# Changing an antibody Fv against an Spx/MgsR family regulator

The binder covers a largely acidic, helical surface of an Spx/MgsR family RNA polymerase-binding regulatory protein from the Bacteroidota/Chlorobiota group, along with an adjoining loop and a few strand residues. Nothing here is measured: structures and binding outcomes alike are computed.

Target sequence: MLLVIGIKNCNTIQKTLKWLDEKGVEYDFRDVKKDPLSDEELHDIVSKLSLETVINKRGTKWRSLDVADKNLNDQELFDLLADNQTMIKRPVIYRDEAVLIGFDEEAFTAFLELD

Starting Fv: VH: EVQLQQSGAELVKPGASVKLSCTASGFDLTDYIIHWVKQRPEQGLEWIGRIILLYNIIKYDPKFQGKATITADTSSNTAYLQLSSLTSEDTAVYYCARWGFSNYWGQGTTLTVSS VL: DIVLTQSQKFMSTSVGDRVSVTCKASQNVYSSVAWYQQKPGQSPKALIYSASSRASGVPDRFTGSGSGTDFTLTISNVQSEDLAEYFCQQMGSKTATFGGGTKLEIK

This is the structural model for those sequences.
């Protein structure tokens, strides 16, 4: 089963869902604003992709926290991400414990084996 | 196949200590959070604590501080629960579990504390 | 420290009936509630996650609903194999919390 994780009203998420609908791919959607990821779910993503890959440092939320010059260790960064899940790069796409992050049609095609 | 295989039933005397094991197959313990849960018929399920191997963090429910010690050995892919100063209140079934996007429980280990 | 309360410890029903198991959280947990089934002599099995999403392989007759503090597991068209204890669980903090459980008996 394909699971798409993100924020429902995000332009990138809407583009992702439209692309999946056009390809006839069935999926479930998880809106992290309505149902935040548990520590276990977030840890699963981070262990497979890394904190560096998962954290969106280009968004307003990252800048508002003003943590760029602090030497946060990985536990502190994980806890920060868990408490501020709008900083998770989107989409996150799960397929059978495999995970992909970000909108990339070529990567999606390969990941979903649509060739 | 993902599996958590727990050690066999234990019969121990009050005042002793016991170390229960939970061996993972089909996944690497360092990639997941492992939980321990106590179950007694009239008290239901009680969360004991969790270990996050990736960050070397252990957290316990306050009721189990000083009673329980959670450890793991990455080379054997095994998590452990040690219980000290055993009393009849420690008689229970103990589970290890991996939660998140997928949910796996060990088969349980029955511990009986009897004089 | 979030407390989950399942106010009914025992429920009795018949095959084909519709039953609802309730769970109340002591504070807002959004939709971060799971439901487990535990049959006699077995480990708990996940039925519902995120308040309303069925886990893989769970029959359609199991449905979850609610958000915030009030959650319900509904079993429609109860079957004899649904004889079990049902637990809610919350994982919205650094700890996990379980409801006290509801034992469902089938006449």
């Amino acid at each position: 089963m394909l699971l798409v994780i993100g924020i429902k009203n995000c332009n990138t998420i809407q583009k992702t869902l439209k692309w999946l609908d056009e390809k006839g791919v069935e999926y479930d959607f998880r809106d992290v604003k309505k149902d935040p990821l548990s520590d276990e779910e977030l840890h699963d993503i981070v262990s497979k992709l890394s904190l560096e890959t998962v954290i969106n440092k280009r968004g307003t939320k990252w800048r508002s926290l003003d943590v760029a010059d602090k030497n946060l260790n990985d536990q502190e960064l994980f806890d920060l991400l868990a408490d501020n899940q709008t900083m998770i790069k989107r989409p996150v796409i799960y397929r059978d414990e495999a995970v992909l992050i970000g909108f990339d049609e070529e990567a999606f095609t390969a990941f979903l084996e649509l060739d | 196949e993902v599996q958590l295989q727990q050690s066999g039933a234990e019969l121990v005397k009050p005042g002793a200590s016991v170390k229960l094991s939970c061996t993972a197959s089909g996944f690497d313990l360092t990639d997941y959070i492992i939980h321990w849960v106590k179950q007694r018929p009239e008290q239901g399920l009680e969360w004991i604590g969790r270990i996050i191997l990736l960050y070397n963090i252990i957290k316990y429910d306050p009721k189990f501080q000083g009673k329980a010690t959670i450890t793991a050995d990455t080379s054997s892919n095994t998590a452990y629960l040690q219980l000290s100063s055993l009393t009849s209140e420690d008689t229970a079934v103990y589970y290890c579990a991996r939660w998140g996007f997928s949910n796996y429980w060990g088969q349980g280990t029955t511990l009986t504390v009897s004089s | 420290d979030i407390v989950l309360t399942q106010s009914q410890k025992f429920m009795s029903t018949s095959v084909g009936d519709r039953v609802s198991v309730t769970c109340k959280a002591s504070q807002n947990v959004y939709s971060s509630v799971a439901w487990y089934q535990q049959k006699p002599g077995q480990s708990p099995k996940a039925l519902i996650y995120s308040a309303s999403s069925r886990a893989s392989g769970v029959p359609d007759r199991f449905t979850g609903s609610g958000s915030g503090t009030d959650f319900t597991l509904t079993i429609s068209n109860v079957q004899s194999e649904d004889l079990a204890e049902y637990f809610c669980q919350q994982m919205g903090s650094k700890t996990a919390t379980f409801g006290g459980g509801t034992k469902l008996e089938i006449k």

Binder residues carry H: or L: for the heavy or light chain, and residues without a prefix are the target's. Numbering is sequential along each chain, not by an antibody scheme. Each trial changes the parent, the best design so far.

At the start, CDR-H1 lies along D39, E40, H43 and S47, CDR-H2 reaches Q75 and F78, and CDR-H3 meets L3, I5 and Y94. The light chain covers D35 and P36.

Trial 1. H:H35R on the binder: predicted binding is down against the parent. In CDR-H1, the histidine rests against E40 and hydrogen-bonds to it. Arginine might seem a natural partner for glutamate, but it finds no lasting contact and the binder shifts, suggesting that it is too long for this spot. The starting design stays.

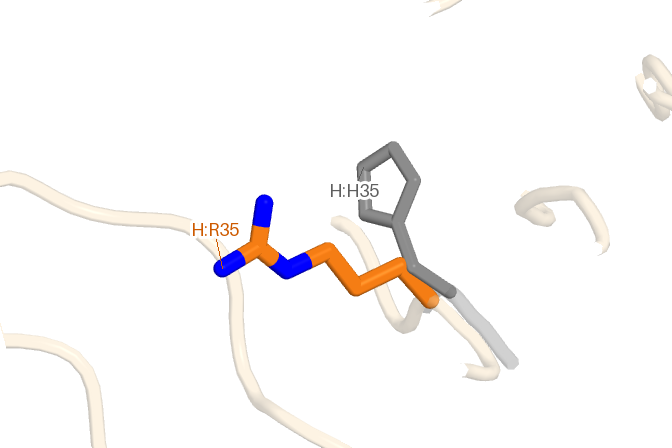
H:H35R, with the old binder laid onto the new pose and no target residue near enough to draw; close-ups show old side chains gray, new ones orange and target residues blue. Dashes in these pictures mark polar contacts in a single prediction; the text goes by what most predictions agree on, which may be fewer bonds.

Trial 2. Were the binder to take on H:Y55F, H:F101W and L:A55Q, the predicted result would be a loss of binding. H:F55 adds L51 to its contacts. H:W101 hydrogen-bonds to Y94 but gives up I5, L37 and I45, and the salt bridge from H:R50 to E40 disappears. L:55 has no stable contact either way. The lost packing may matter, but no single change can be blamed, and none is kept.

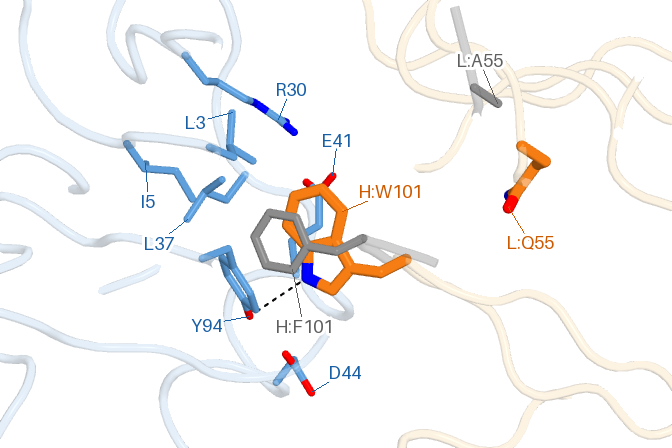
H:F101W and L:A55Q, with L3, I5, L37, E41, D44 and Y94.

Trial 3. With H:Y32L, H:I57H and H:S102P under evaluation, the binder is predicted to be about as tight as the parent. H:H57 keeps Q75 and adds a hydrogen bond to D79, while the neighbouring CDR-H2 backbone bonds to Q75. The other two positions have only marginal contact to lose, but salt bridges to E40 and E97 go. Gains and losses plausibly cancel, and the parent stays.

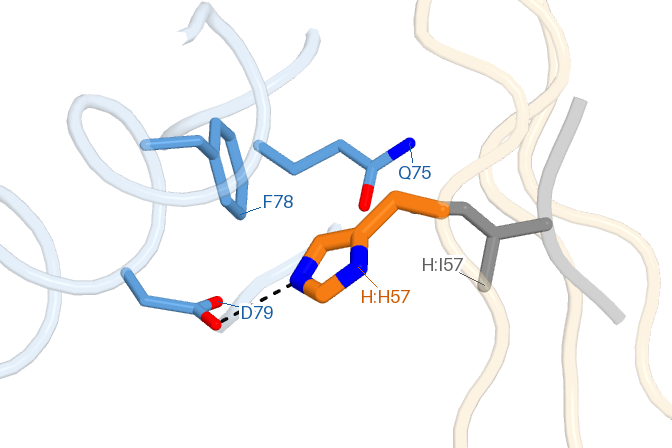
H:I57H beside Q75, F78 and D79.

Trial 4. With the parent as baseline, H:H35N, H:Y55F and H:F101W raise predicted affinity. Asparagine keeps the hydrogen bond to E40. H:F55, lacking tyrosine's hydroxyl, adds L51 and Q75 to D74 and F78. H:W101 again bonds to Y94, this time retaining I5 and L37, and H:W99 settles against E40. The contrast with trial 2 suggests that asparagine helps the aromatic residues seat, although L:A55Q is also absent. All three changes carry forward.

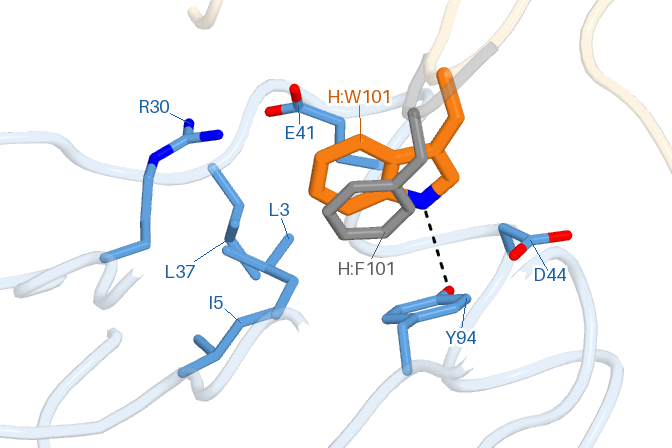
H:F101W among L3, I5, L37, E41, D44 and Y94.

Trial 5. For H:T30K, H:F55A and L:S50G, the computed call is far worse. The variant cannot be placed reliably on the target. In the parent, H:T30 and L:S50 only graze the surface, whereas H:F55 lies against L51, D74, Q75 and F78. Losing that ring is the likeliest cause, though it is not tested alone. The changes are dropped.

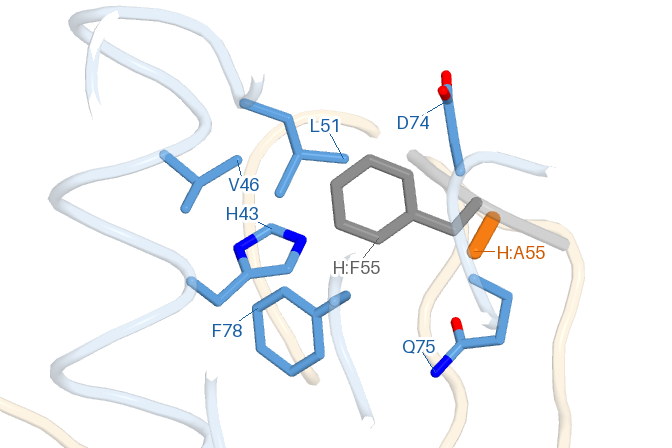
H:F55A with L51, D74, Q75 and F78.

Trial 6. H:W99L on the binder: predicted binding is sharply down. This CDR-H3 tryptophan leans on E40, and with leucine no dependable binding arrangement emerges. The broad indole may support the loop as well as covering the glutamate, which a smaller aliphatic side chain would do poorly. Tryptophan stays.

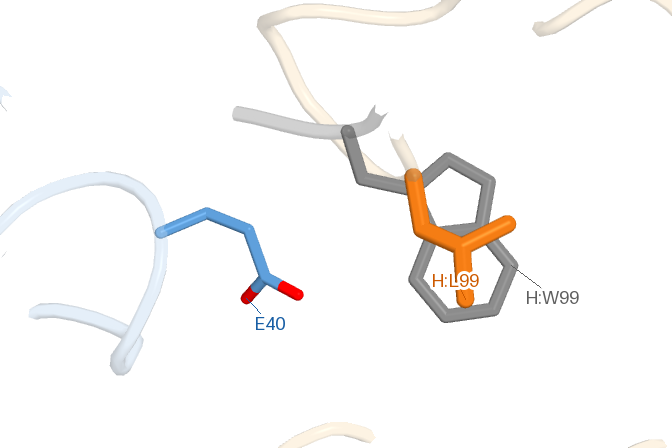
H:W99L next to E40.

Trial 7. Were the binder to take on H:I57T, L:M91Q and L:A96V, binding would be expected to improve. Threonine keeps isoleucine's contact with Q75 and adds a hydrogen bond, a natural pairing of hydroxyl and amide. In CDR-L3, L:Q91 only brushes S38 and E40, and L:V96 holds no contact. The new bond is the most visible explanation, but the credit belongs to the set, which enters the parent.

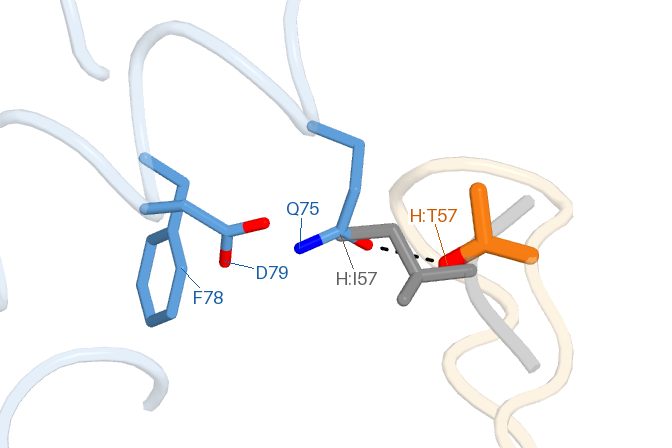
H:I57T beside Q75, F78 and D79.

Trial 8. H:Y32L is now evaluated alone, and the result is a far looser predicted binder. The tyrosine merely skims H43 and D44, so its own contacts do not explain so large a drop. Elsewhere H:I33 leaves D39 and H:K59 loses a salt bridge to D79, although H:R98 gains one to D44. The ring may brace CDR-H1, in a way that depends on context, since trial 3 includes this change without net loss. The parent stays.

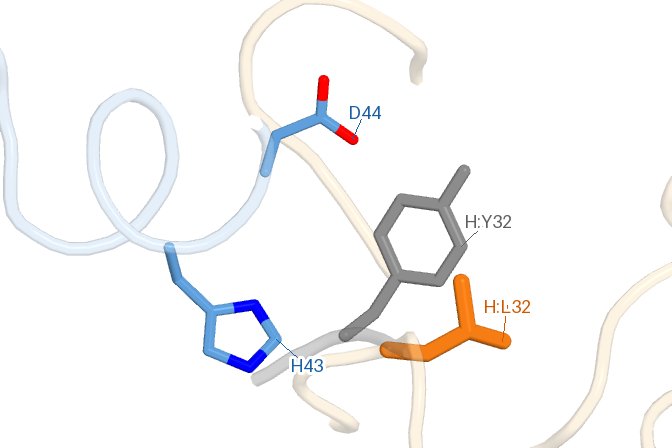
H:Y32L near H43 and D44.

Trial 9. Relative to the parent, H:R50Y, H:L54I and L:S31D greatly lower predicted affinity. Tyrosine cannot replace arginine's salt bridges to D39 and E40, and aspartate brings negative charge to a position that touches D35 in the parent. The binder sits differently, with H:Y50 bonding to D79 and H:I54 on S64 and V67. Poorer charge matching is a reasonable inference, though the effects cannot be separated. None is kept.

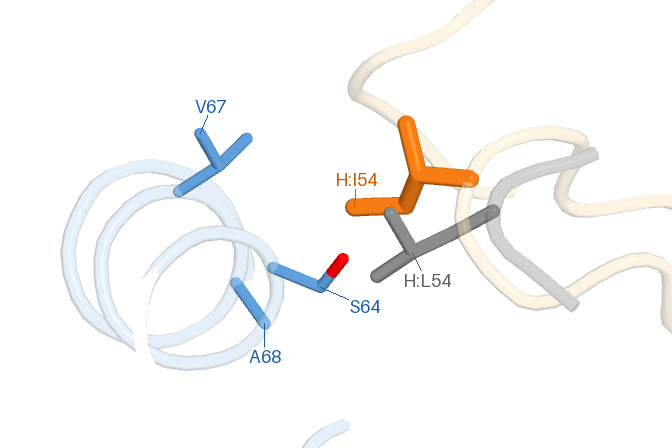
H:L54I with S64, V67 and A68, the old binder laid onto the new pose.

Trial 10. For L:G92K, the computed call is better. Neither glycine nor lysine makes a lasting target contact, so the effect appears indirect. Nearby L:K94 gains salt bridges to D39 and D79, while those from H:R50 to E40 and H:K59 to D79 go. Added positive charge may suit the acidic surface, or replacing glycine may steady CDR-L3. The change carries forward.

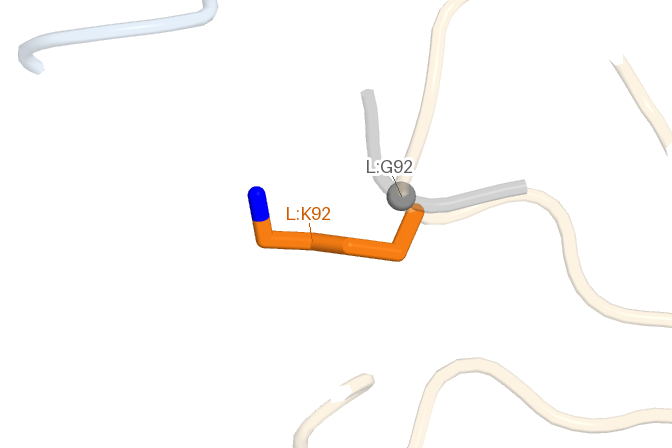
L:G92K, with no target residue near enough to draw.

Trial 11. L:S31E on the binder: predicted binding is about flat. Serine scarcely reaches D35, while glutamate lies against it and puts two negative charges close together. The added contact, and a hydrogen bond from L:S50 to D35, may offset the repulsion. The parent keeps serine.

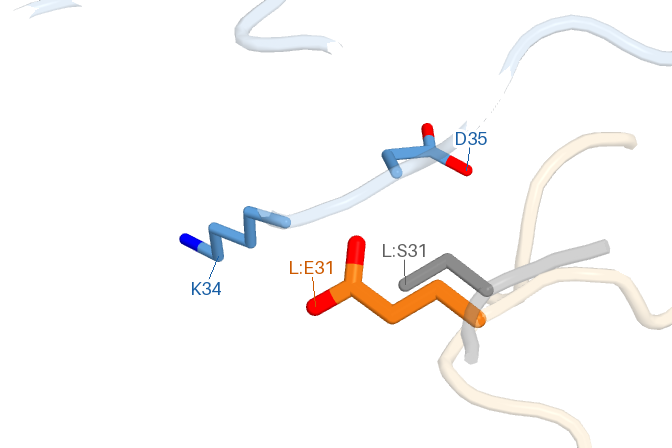
L:S31E beside K34 and D35.

Trial 12. Were the binder to take on H:I33R, H:F55Y and L:Y30F, the predicted result would be a large loss of binding. No trustworthy placement is found. In the parent, H:I33 fits against D39, E40 and H43, H:F55 against the patch around F78, and L:Y30 against P36. The aromatic swaps only add or remove a hydroxyl, so crowding by arginine is the main suspect, though unproven. All are dropped.

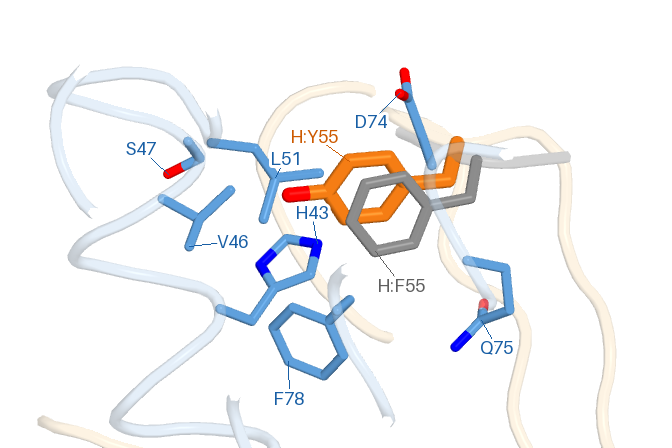
H:F55Y with L51, D74, Q75 and F78, the variant laid onto the earlier design's pose.

Trial 13. The change under evaluation is H:G100T, and it gives a looser predicted binder. Glycine lightly touches E40 and E41, whereas threonine presses on D44. Its neighbour H:W101 gains a hydrogen bond to D44 but leaves I5 and L37. A side chain here seems to pull the tryptophan off its hydrophobic partners, so glycine stays.

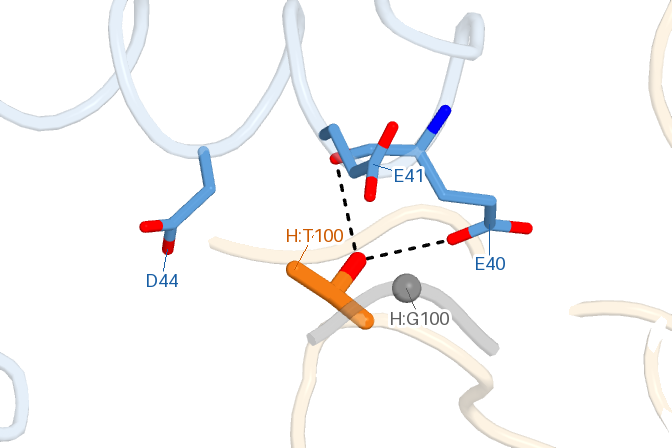
H:G100T with E40, E41 and D44.

Trial 14. With the parent as baseline, the reversion H:N35H lowers predicted affinity. Both side chains hydrogen-bond to E40, and L:Q91 now does too, but H:R50 loses its salt bridge to D39 and H:W101 loses L37. This isolates one change from trial 4 and suggests that compact asparagine satisfies E40 with less disturbance to its neighbours. Asparagine stays.

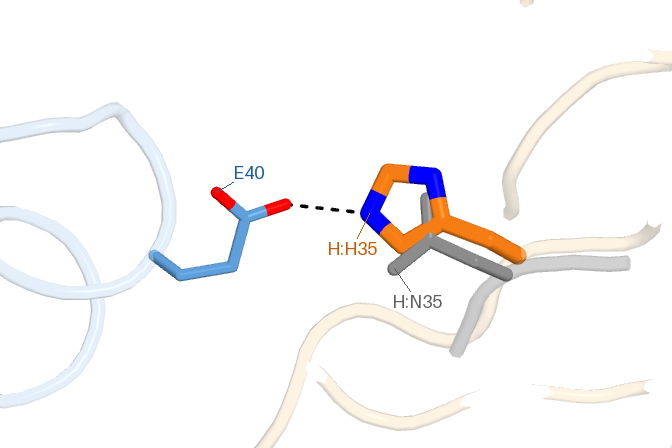
H:N35H next to E40.

Trial 15. For H:W99D, the computed call is far worse. Aspartate still touches E40 but sets like charges together, and the hydrogen bond from H:N35 to E40 is lost. Repulsion probably contributes, yet neutral leucine also fares badly here, so the missing indole is the likelier common cause. The parent stays.

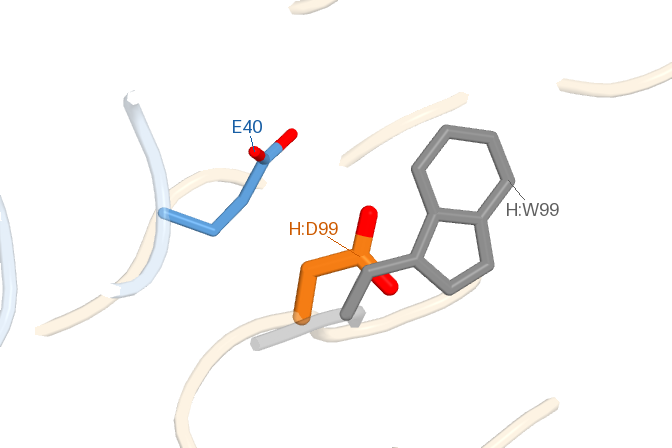
H:W99D next to E40.

Trial 16. L:S32W on the binder: predicted binding is steeply down. This CDR-L1 serine only just meets P36, and with tryptophan the complex has no reliable structure. Light contact need not mean spare room, and the indole probably crowds the target's loop. Serine stays.

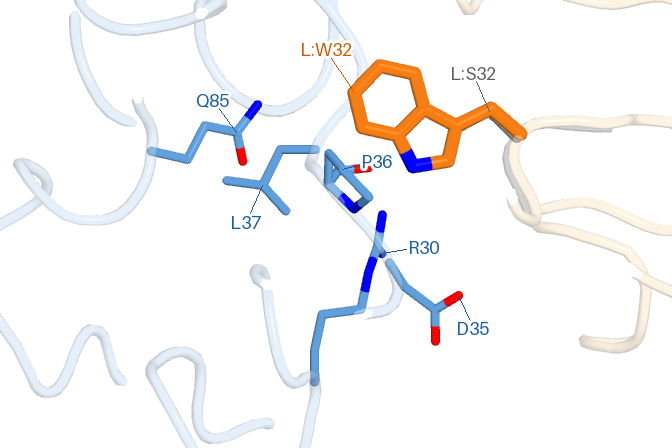
L:S32W with R30, D35, P36, L37 and Q85, the variant laid onto the earlier design's pose.

Trial 17. Were the binder to take on H:L54I alone, binding would be expected to weaken. Both isomers rest on H43 and S47, so the contacts do not explain the loss. Branching nearer the backbone may fit CDR-H2 less well. Leucine stays.

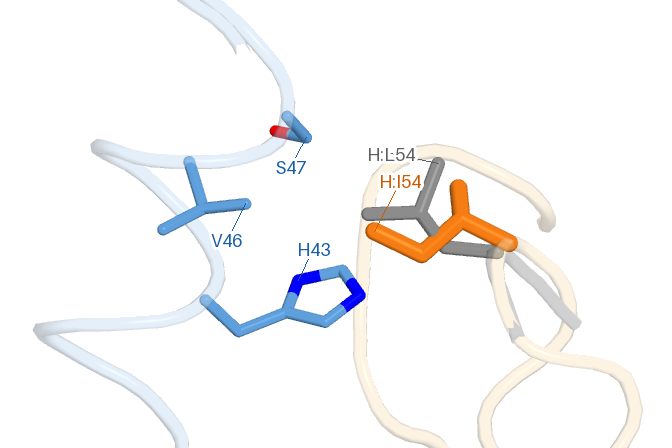
H:L54I with H43, V46 and S47.

The best design is the one from trial 10, predicted to bind far better than the start, with a confidently modelled interface. It carries H:H35N, H:Y55F, H:I57T, H:F101W, L:M91Q, L:G92K and L:A96V.

Final Fv: VH: EVQLQQSGAELVKPGASVKLSCTASGFDLTDYIINWVKQRPEQGLEWIGRIILLFNTIKYDPKFQGKATITADTSSNTAYLQLSSLTSEDTAVYYCARWGWSNYWGQGTTLTVSS VL: DIVLTQSQKFMSTSVGDRVSVTCKASQNVYSSVAWYQQKPGQSPKALIYSASSRASGVPDRFTGSGSGTDFTLTISNVQSEDLAEYFCQQQKSKTVTFGGGTKLEIK

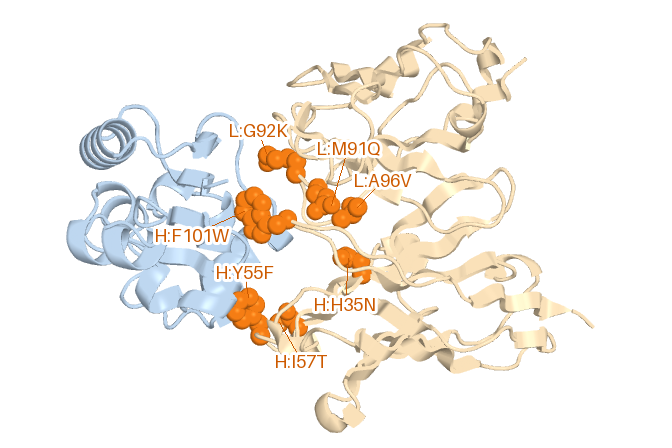
The final complex, with the target pale blue, the binder pale orange and side chains that differ from the start as orange spheres.

The predictions favor aromatic side chains on two patches of this target. H:W101 covers L3, I5 and L37 and bonds to Y94, while H:F55 lies on L51 and F78. Beside the latter, leucine at H:54 meets H43 and S47, and threonine at H:57 bonds to Q75. The gains involving H:55, H:57 and H:101 come only in combinations, so their individual shares are uncertain.

Around the acidic D39 and E40, the predictions favor fit as well as charge: a compact hydrogen-bond donor at H:35, tryptophan at H:99 and isoleucine at H:33. H:R50 and L:K94 supply salt bridges, and lysine at L:92 helps without steady contact.

They disfavor arginine at H:35, leucine or aspartate at H:99, isoleucine at H:54, and added bulk at H:G100 or L:S32. They also favor keeping H:Y32, which matters in the later parent even though it hardly meets the target.